The bacterial toxin MqsR, the motility quorum-sensing regulator, poses an awkward chemical problem. The site addressed here spreads over helix, strand and loop, with a methionine and a few aromatic rings set among polar and charged groups. A nanobody must cover the greasy patches while compensating the polar atoms for any water it displaces.

The MqsR sequence: MEKRRAHYDLRAIQAQMSTVAGLRMTVTARHDALRAGVSLQAAVSIIQTLDQTCFYKSMTTHRSHDVWQDVYHGSWRGRMLYIKFQQDATGYFTISFKDI

The starting nanobody: EVQLQASGGGLVQAGGSLRLSCAASGRTSSIYLMAWFRQAPGKEREFVTAINWKTDYSSYTDSVKGRFTISRDNAKNTVYLEMNSLKPEDTAVYYCATTELPVASRGFTPKNFQYWGQGTQVTVSS

Modelled complex:
Amino acid sequence: MEKRRAHYDLRAIQAQMSTVAGLRMTVTARHDALRAGVSLQAAVSIIQTLDQTCFYKSMTTHRSHDVWQDVYHGSWRGRMLYIKFQQDATGYFTISFKDI
Amino acid sequence: EVQLQASGGGLVQAGGSLRLSCAASGRTSSIYLMAWFRQAPGKEREFVTAINWKTDYSSYTDSVKGRFTISRDNAKNTVYLEMNSLKPEDTAVYYCATTELPVASRGFTPKNFQYWGQGTQVTVSS
């Protein structure tokens, strides 16, 4: 499923992700960020600058129709970034962070 | 190579309304944001509002929130600015502009926008 409105409150995500530890990046997201030349500290900074005009879409996976993932676009050194957030019972995760 | 045509300016009394249009042509599929800026005499161009070309999410400078509304018509590659409750302080040349990349909230500055329309004058009399 996809929808054109954010599922999660971006300000709440940003409040949690004000530090590298708060990013809670999956292994894949961390590797992709570093491959894109984005340090984890720079990833914090990029996430802190997002606003609602950066929102792209919200989606669910084929396996879980009840779990929404919010996608934002960022920019870094003239390239567009694909940044995806998900929530569980303990908070928000950064599950994608890659250039496109 | 995006071409932008701004129109709809004019003279209106304080408290009145006006609608500006910005029509885009050329490589419009590359547009990420469409924005309105304005420049009053003797001042630098300042950000007014922006809209995401695909999602309709928007951002506004504080002085126009609740009075101005940005919208888009995908079929016409056109963005509109509905201006209500106009004040003499809104008097300016209004420019539309585009960028191909997302900008952060601190990045709504003229340097981050690649293509610009010619301005359209808005004059609000007391």

Residues are numbered sequentially along each chain, without an antibody numbering scheme. All structures and binding outcomes here are computational estimates, and none has been measured.

The nanobody initially meets the target through Y32 in CDR1, several CDR2 residues between N52 and S58, and L101, P102 and A104 in CDR3. Each step makes one substitution in the current lead, the best nanobody so far.

## Step 1: Y to G at position 32

The nanobody's Y32 lies against target H73 and M80, and hydrogen-bonds to H73 and the C54 backbone. With glycine there, the predicted effect is strongly negative. No reliable bound arrangement emerges, probably because removing the side chain costs both packing and hydrogen bonds.

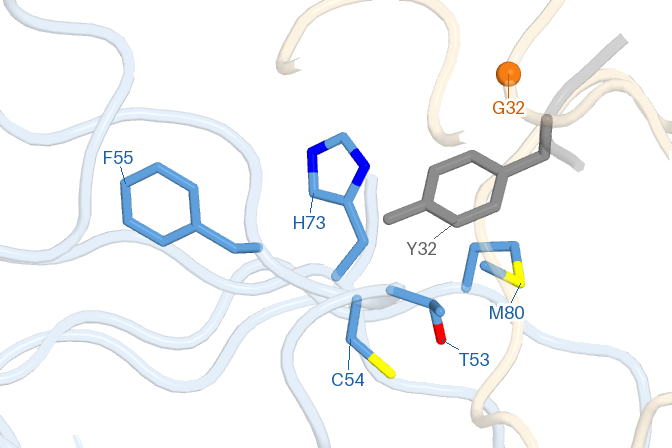
Y to G at position 32 near target C54, H73 and M80, with the old side chain gray, the new residue orange and the target's residues blue. Here and below, any dashes link polar atoms that lie close in one sampled model; the text counts only contacts that most of the models share.

## Step 2: P to L at position 102

P102 in CDR3 nestles against target H73, G74, S75 and M80, and its backbone hydrogen-bonds to S75. Leucine is predicted to weaken binding greatly, and the variant cannot be placed with confidence. Proline's compact ring may both fit this surface and hold the loop in shape.

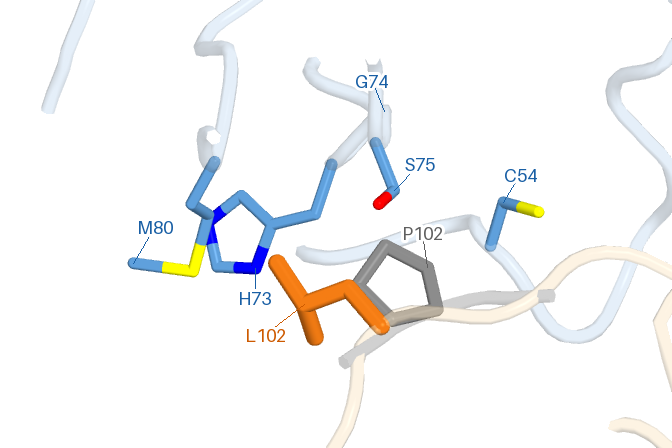
P to L at position 102, with target H73, G74, S75 and M80.

## Step 3: N to Q at position 52

N52 in CDR2 hydrogen-bonds to the backbone of target T53. Glutamine comes out far behind in the prediction, with no dependable pose. It offers the same amide, so its extra methylene plausibly carries that group out of position.

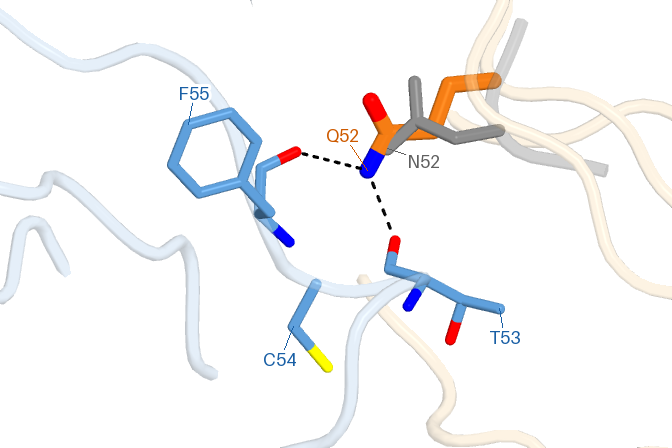
N to Q at position 52, beside target T53, C54 and F55.

## Step 4: Y to I at position 32

Isoleucine replaces the tyrosine that contacts target C54, H73 and M80. Predicted binding weakens sharply, and the nanobody's placement becomes uncertain. A branched hydrocarbon apparently cannot stand in for a flat ring bearing a hydroxyl.

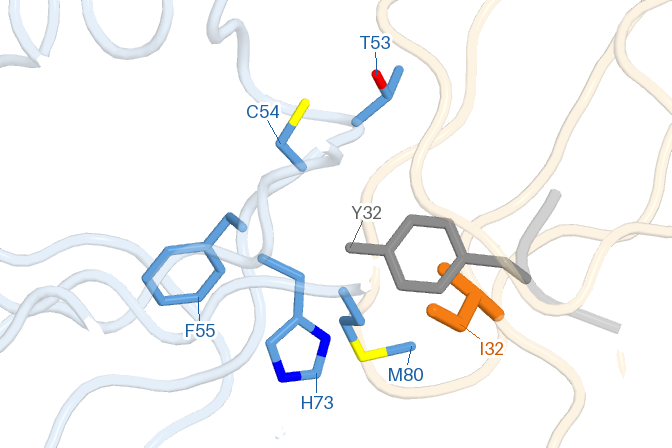
Y to I at position 32, with target C54, H73 and M80.

## Step 5: L to M at position 101

L101 in CDR3 rests against target G78 and M80. Methionine is predicted to strengthen binding, and this variant becomes the current lead. M101 contacts target R79 and M80, while the nanobody's P102 loses its backbone hydrogen bond to target S75. A flexible, unbranched chain may follow this surface more closely.

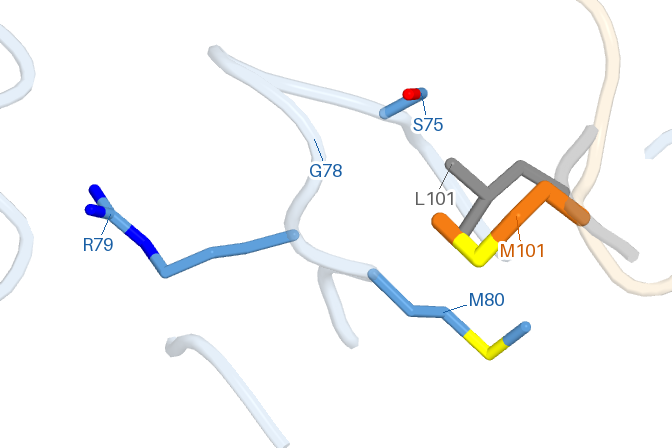
L to M at position 101, near target G78, R79 and M80.

## Step 6: S to N at position 58

S58 in CDR2 uses its backbone to hydrogen-bond to target Q52. Asparagine leaves the prediction about level, so serine stays. The bond persists, as one might expect of a main-chain contact, although the nanobody's K54 loses its backbone bond to target R4.

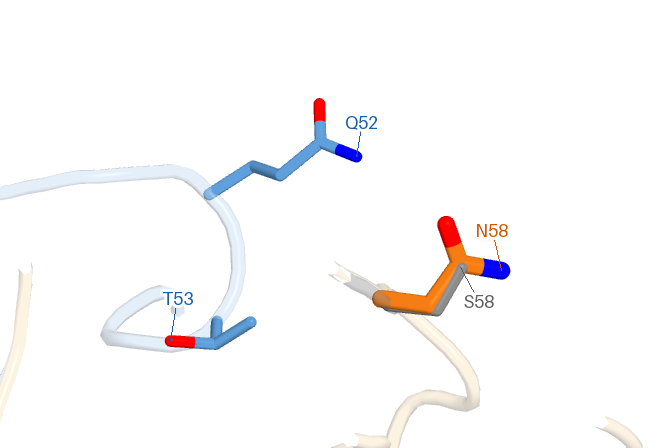
S to N at position 58, beside target Q52 and T53.

## Step 7: T to E at position 55

T55 in CDR2 touches target F55 and Y56, and its backbone hydrogen-bonds to R5. Glutamate has a large negative predicted effect and yields no trustworthy complex. An acid might seem suited to the nearby arginines, but a longer, charged side chain probably fits poorly against the aromatic rings.

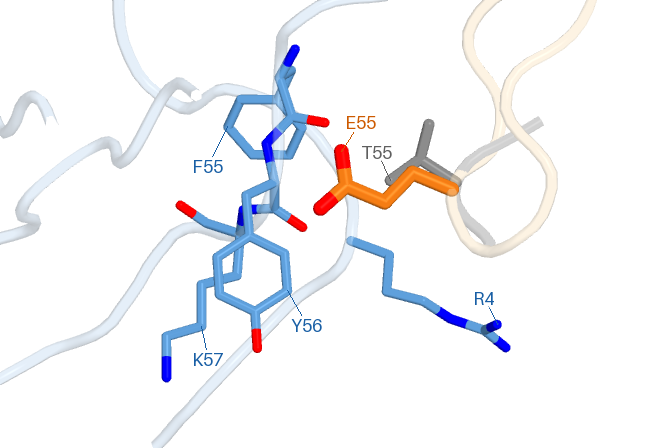
T to E at position 55, laid onto the earlier design's pose, with target R4, F55, Y56 and K57.

## Step 8: Y to T at position 57

Y57 in CDR2 spans target R5, Q52 and F55 and hydrogen-bonds to the A6 backbone. Threonine comes out behind in the prediction. It reaches only Q52, touching it and bonding to its backbone. Elsewhere, nanobody F108 gains contact with target D51, and nanobody T55 loses target F55. The shorter side chain seems unable to bridge the patch.

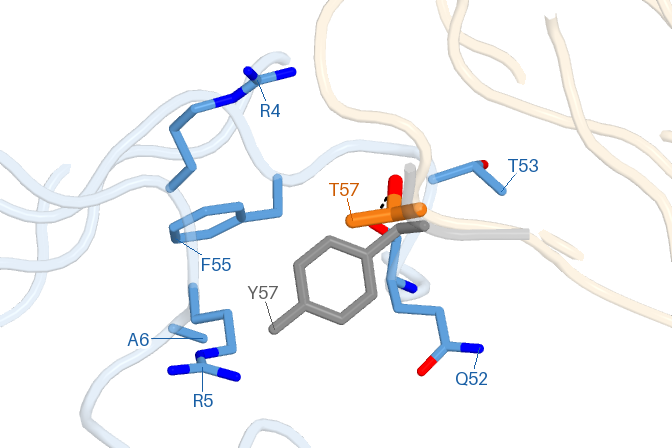
Y to T at position 57, with target R5, A6, Q52 and F55.

## Step 9: A to P at position 50

A50 in CDR2 only grazes target T53. Proline is predicted to weaken binding severely. It also just grazes T53, while the backbone bond from nanobody K54 to target R4 disappears. That bond was lost harmlessly in step 6, so the contacts explain little; proline may instead strain the nanobody's backbone.

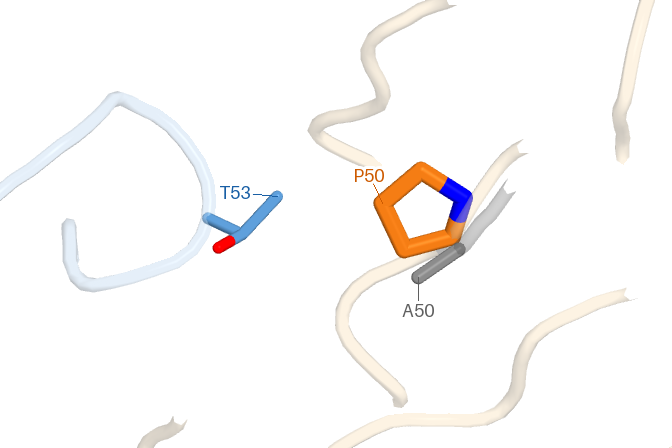
A to P at position 50, near target T53.

## Step 10: Y to L at position 32

Leucine takes the place of Y32, which hydrogen-bonds to target C54 and H73 and leans on H73 and M80. The variant falls far behind in the prediction. L32 keeps only the M80 contact. Nanobody S105 gains a hydrogen bond to target D51, and S58 loses its bond to target Q52. Hydrophobic contact alone appears insufficient at position 32.

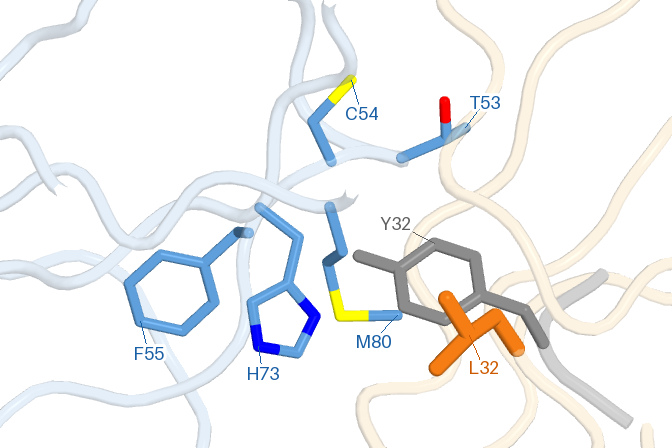
Y to L at position 32, with target C54, H73 and M80.

## Step 11: K to R at position 54

K54 in CDR2 hydrogen-bonds through its backbone to target R4. The predicted effect of arginine is positive, and it joins M101 in the current lead. R54 keeps that bond, lies against target R4 and Y56, and hydrogen-bonds to the Y56 backbone. A main-chain bond also forms between nanobody S105 and target T49. The broad guanidinium group probably offers packing and hydrogen bonding that lysine cannot.

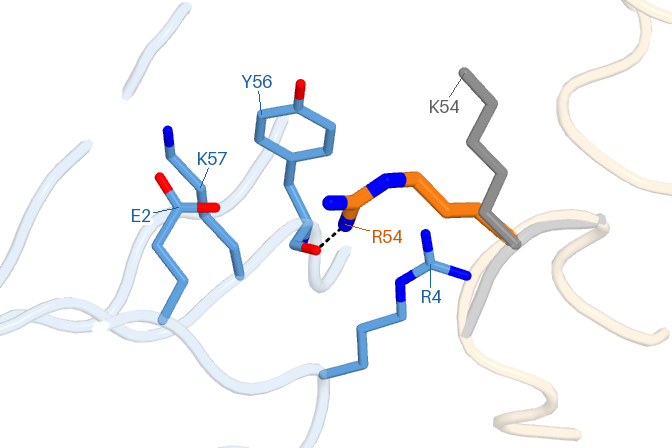
K to R at position 54, with target E2, R4, Y56 and K57.

## Step 12: Y to N at position 57

Asparagine replaces the tyrosine that reaches target R5, A6, Q52 and F55. The predicted effect is strongly negative. Only contact with Q52 remains, suggesting, as with threonine, that a small polar residue cannot supply the ring's reach.

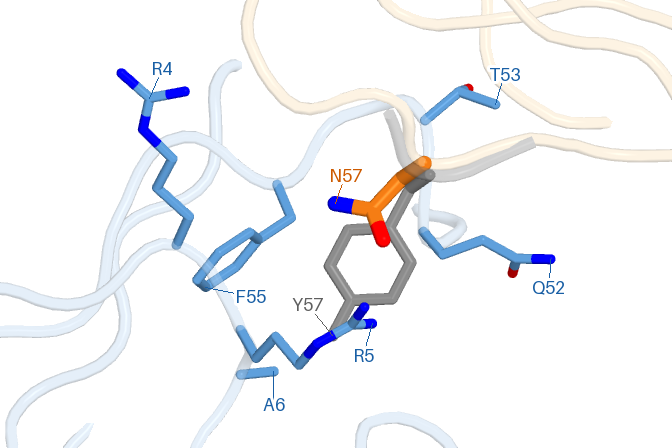
Y to N at position 57, near target R5, A6, Q52 and F55.

## Step 13: A to P at position 50

This substitution recurs with R54 now present and A50 still at the edge of target T53. Proline comes out behind in the prediction. The marginal contact is unchanged and offers no explanation, leaving backbone strain as a possibility.

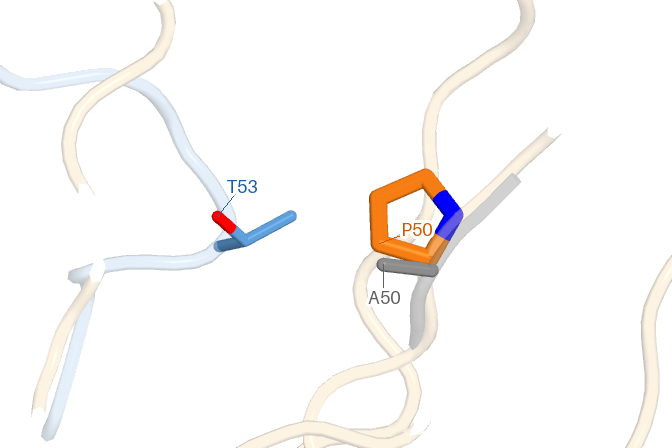
A to P at position 50, beside target T53.

## Step 14: S to N at position 59

S59 in CDR2 makes only glancing contact with target D51 and T53. Asparagine is roughly neutral in the prediction and is not kept. It gains a hydrogen bond to D51, which may merely repay the cost of displacing water.

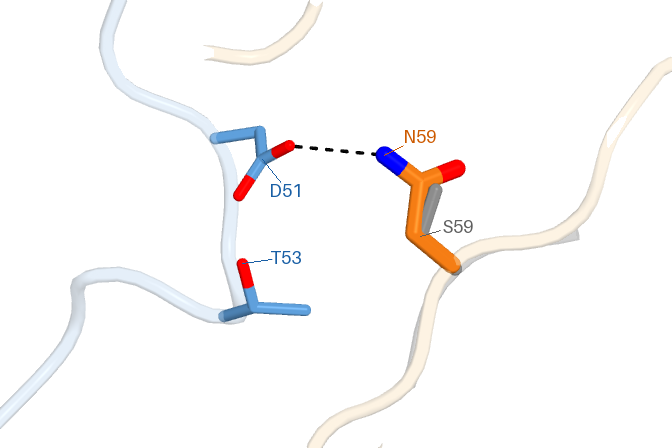
S to N at position 59, with target D51 and T53.

## Step 15: A to G at position 104

A104 in CDR3 sits against target T49. Glycine comes out ahead in the prediction and enters the current lead. G104 only brushes target T49, D51 and C54, so its contacts do not explain the gain. Losing the methyl group may let the loop settle more comfortably.

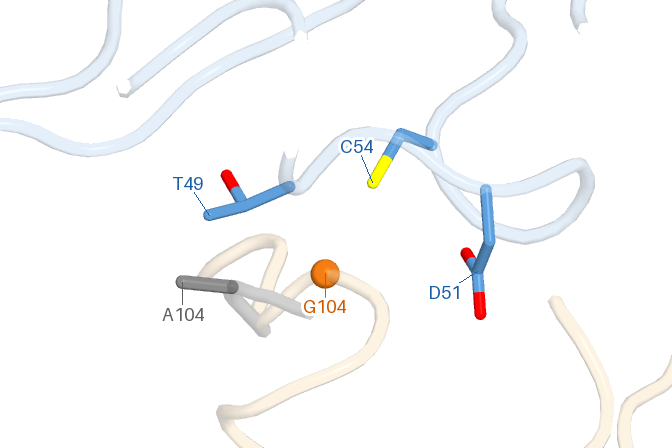
A to G at position 104, near target T49, D51 and C54.

## Step 16: F to Q at position 108

In the current lead, F108 of CDR3 lies against target D51. Glutamine leaves predicted binding essentially unchanged, and phenylalanine stays. Q108 hydrogen-bonds to D51, apparently an even trade for the ring's contact.

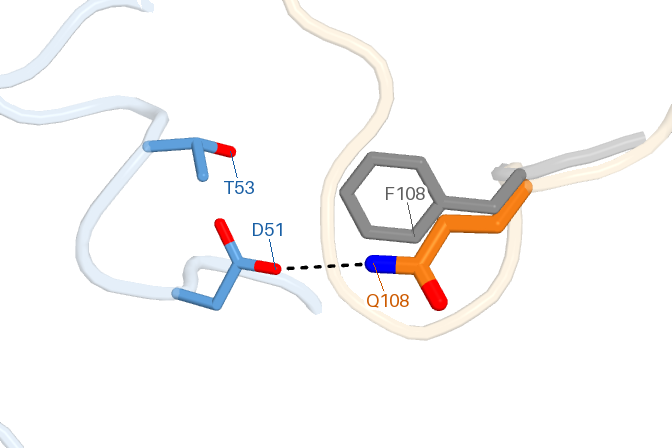
F to Q at position 108, with target D51 and T53.

## Step 17: T to Y at position 55

The nanobody's T55 now touches target F55 and retains its backbone bond to R5. Tyrosine is predicted to weaken binding greatly. Y55 contacts target R4 and Y56 and bonds to the Y56 backbone, but neighbouring R54 loses its hydrogen bond and packing with target R4. Although this separates like charges, the bulky ring seems to displace useful interactions. As with glutamate, the position may lack room.

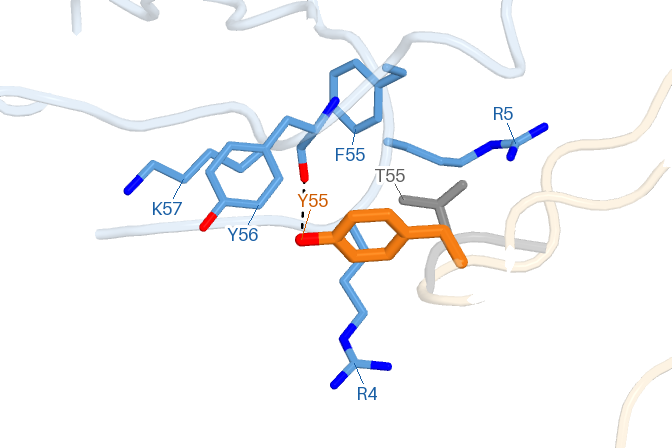
T to Y at position 55, with target R4, R5, F55 and Y56.

## The resulting design

The best design carries L to M at position 101, K to R at position 54 and A to G at position 104. It comes out far ahead of the starting nanobody in the prediction, with a confidently modelled interface.

Its sequence: EVQLQASGGGLVQAGGSLRLSCAASGRTSSIYLMAWFRQAPGKEREFVTAINWRTDYSSYTDSVKGRFTISRDNAKNTVYLEMNSLKPEDTAVYYCATTEMPVGSRGFTPKNFQYWGQGTQVTVSS

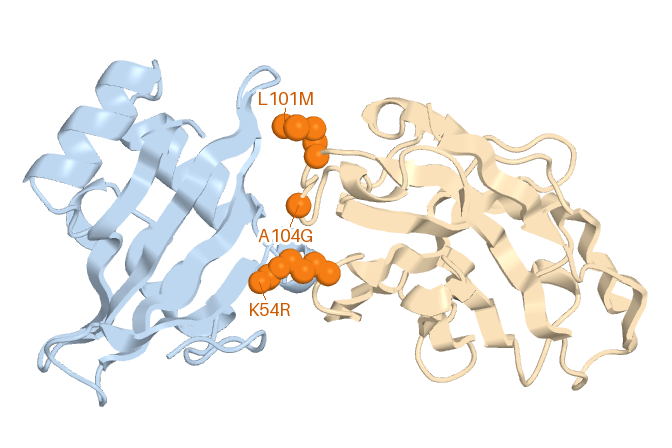
The whole final complex, with MqsR pale blue, the nanobody pale orange and the side chains that differ from the start as orange spheres.

The predictions favor a binder with tyrosines at positions 32 and 57, each combining broad contact with hydrogen bonding to the target's backbone. Around target M80, they favor proline at 102 and a flexible methionine at 101, with glycine further along the loop at 104. In CDR2, they prefer the short amide of asparagine at 52, arginine at 54 against target R4 and Y56, and a compact threonine at 55.

Positions 58, 59 and 108 accept the amides tried without predicted gain, so an added hydrogen bond is no guarantee of progress. The predictions argue against glycine or aliphatic residues at 32, small polar residues at 57, a longer amide at 52, bulky or acidic residues at 55, leucine at 102 and proline at 50.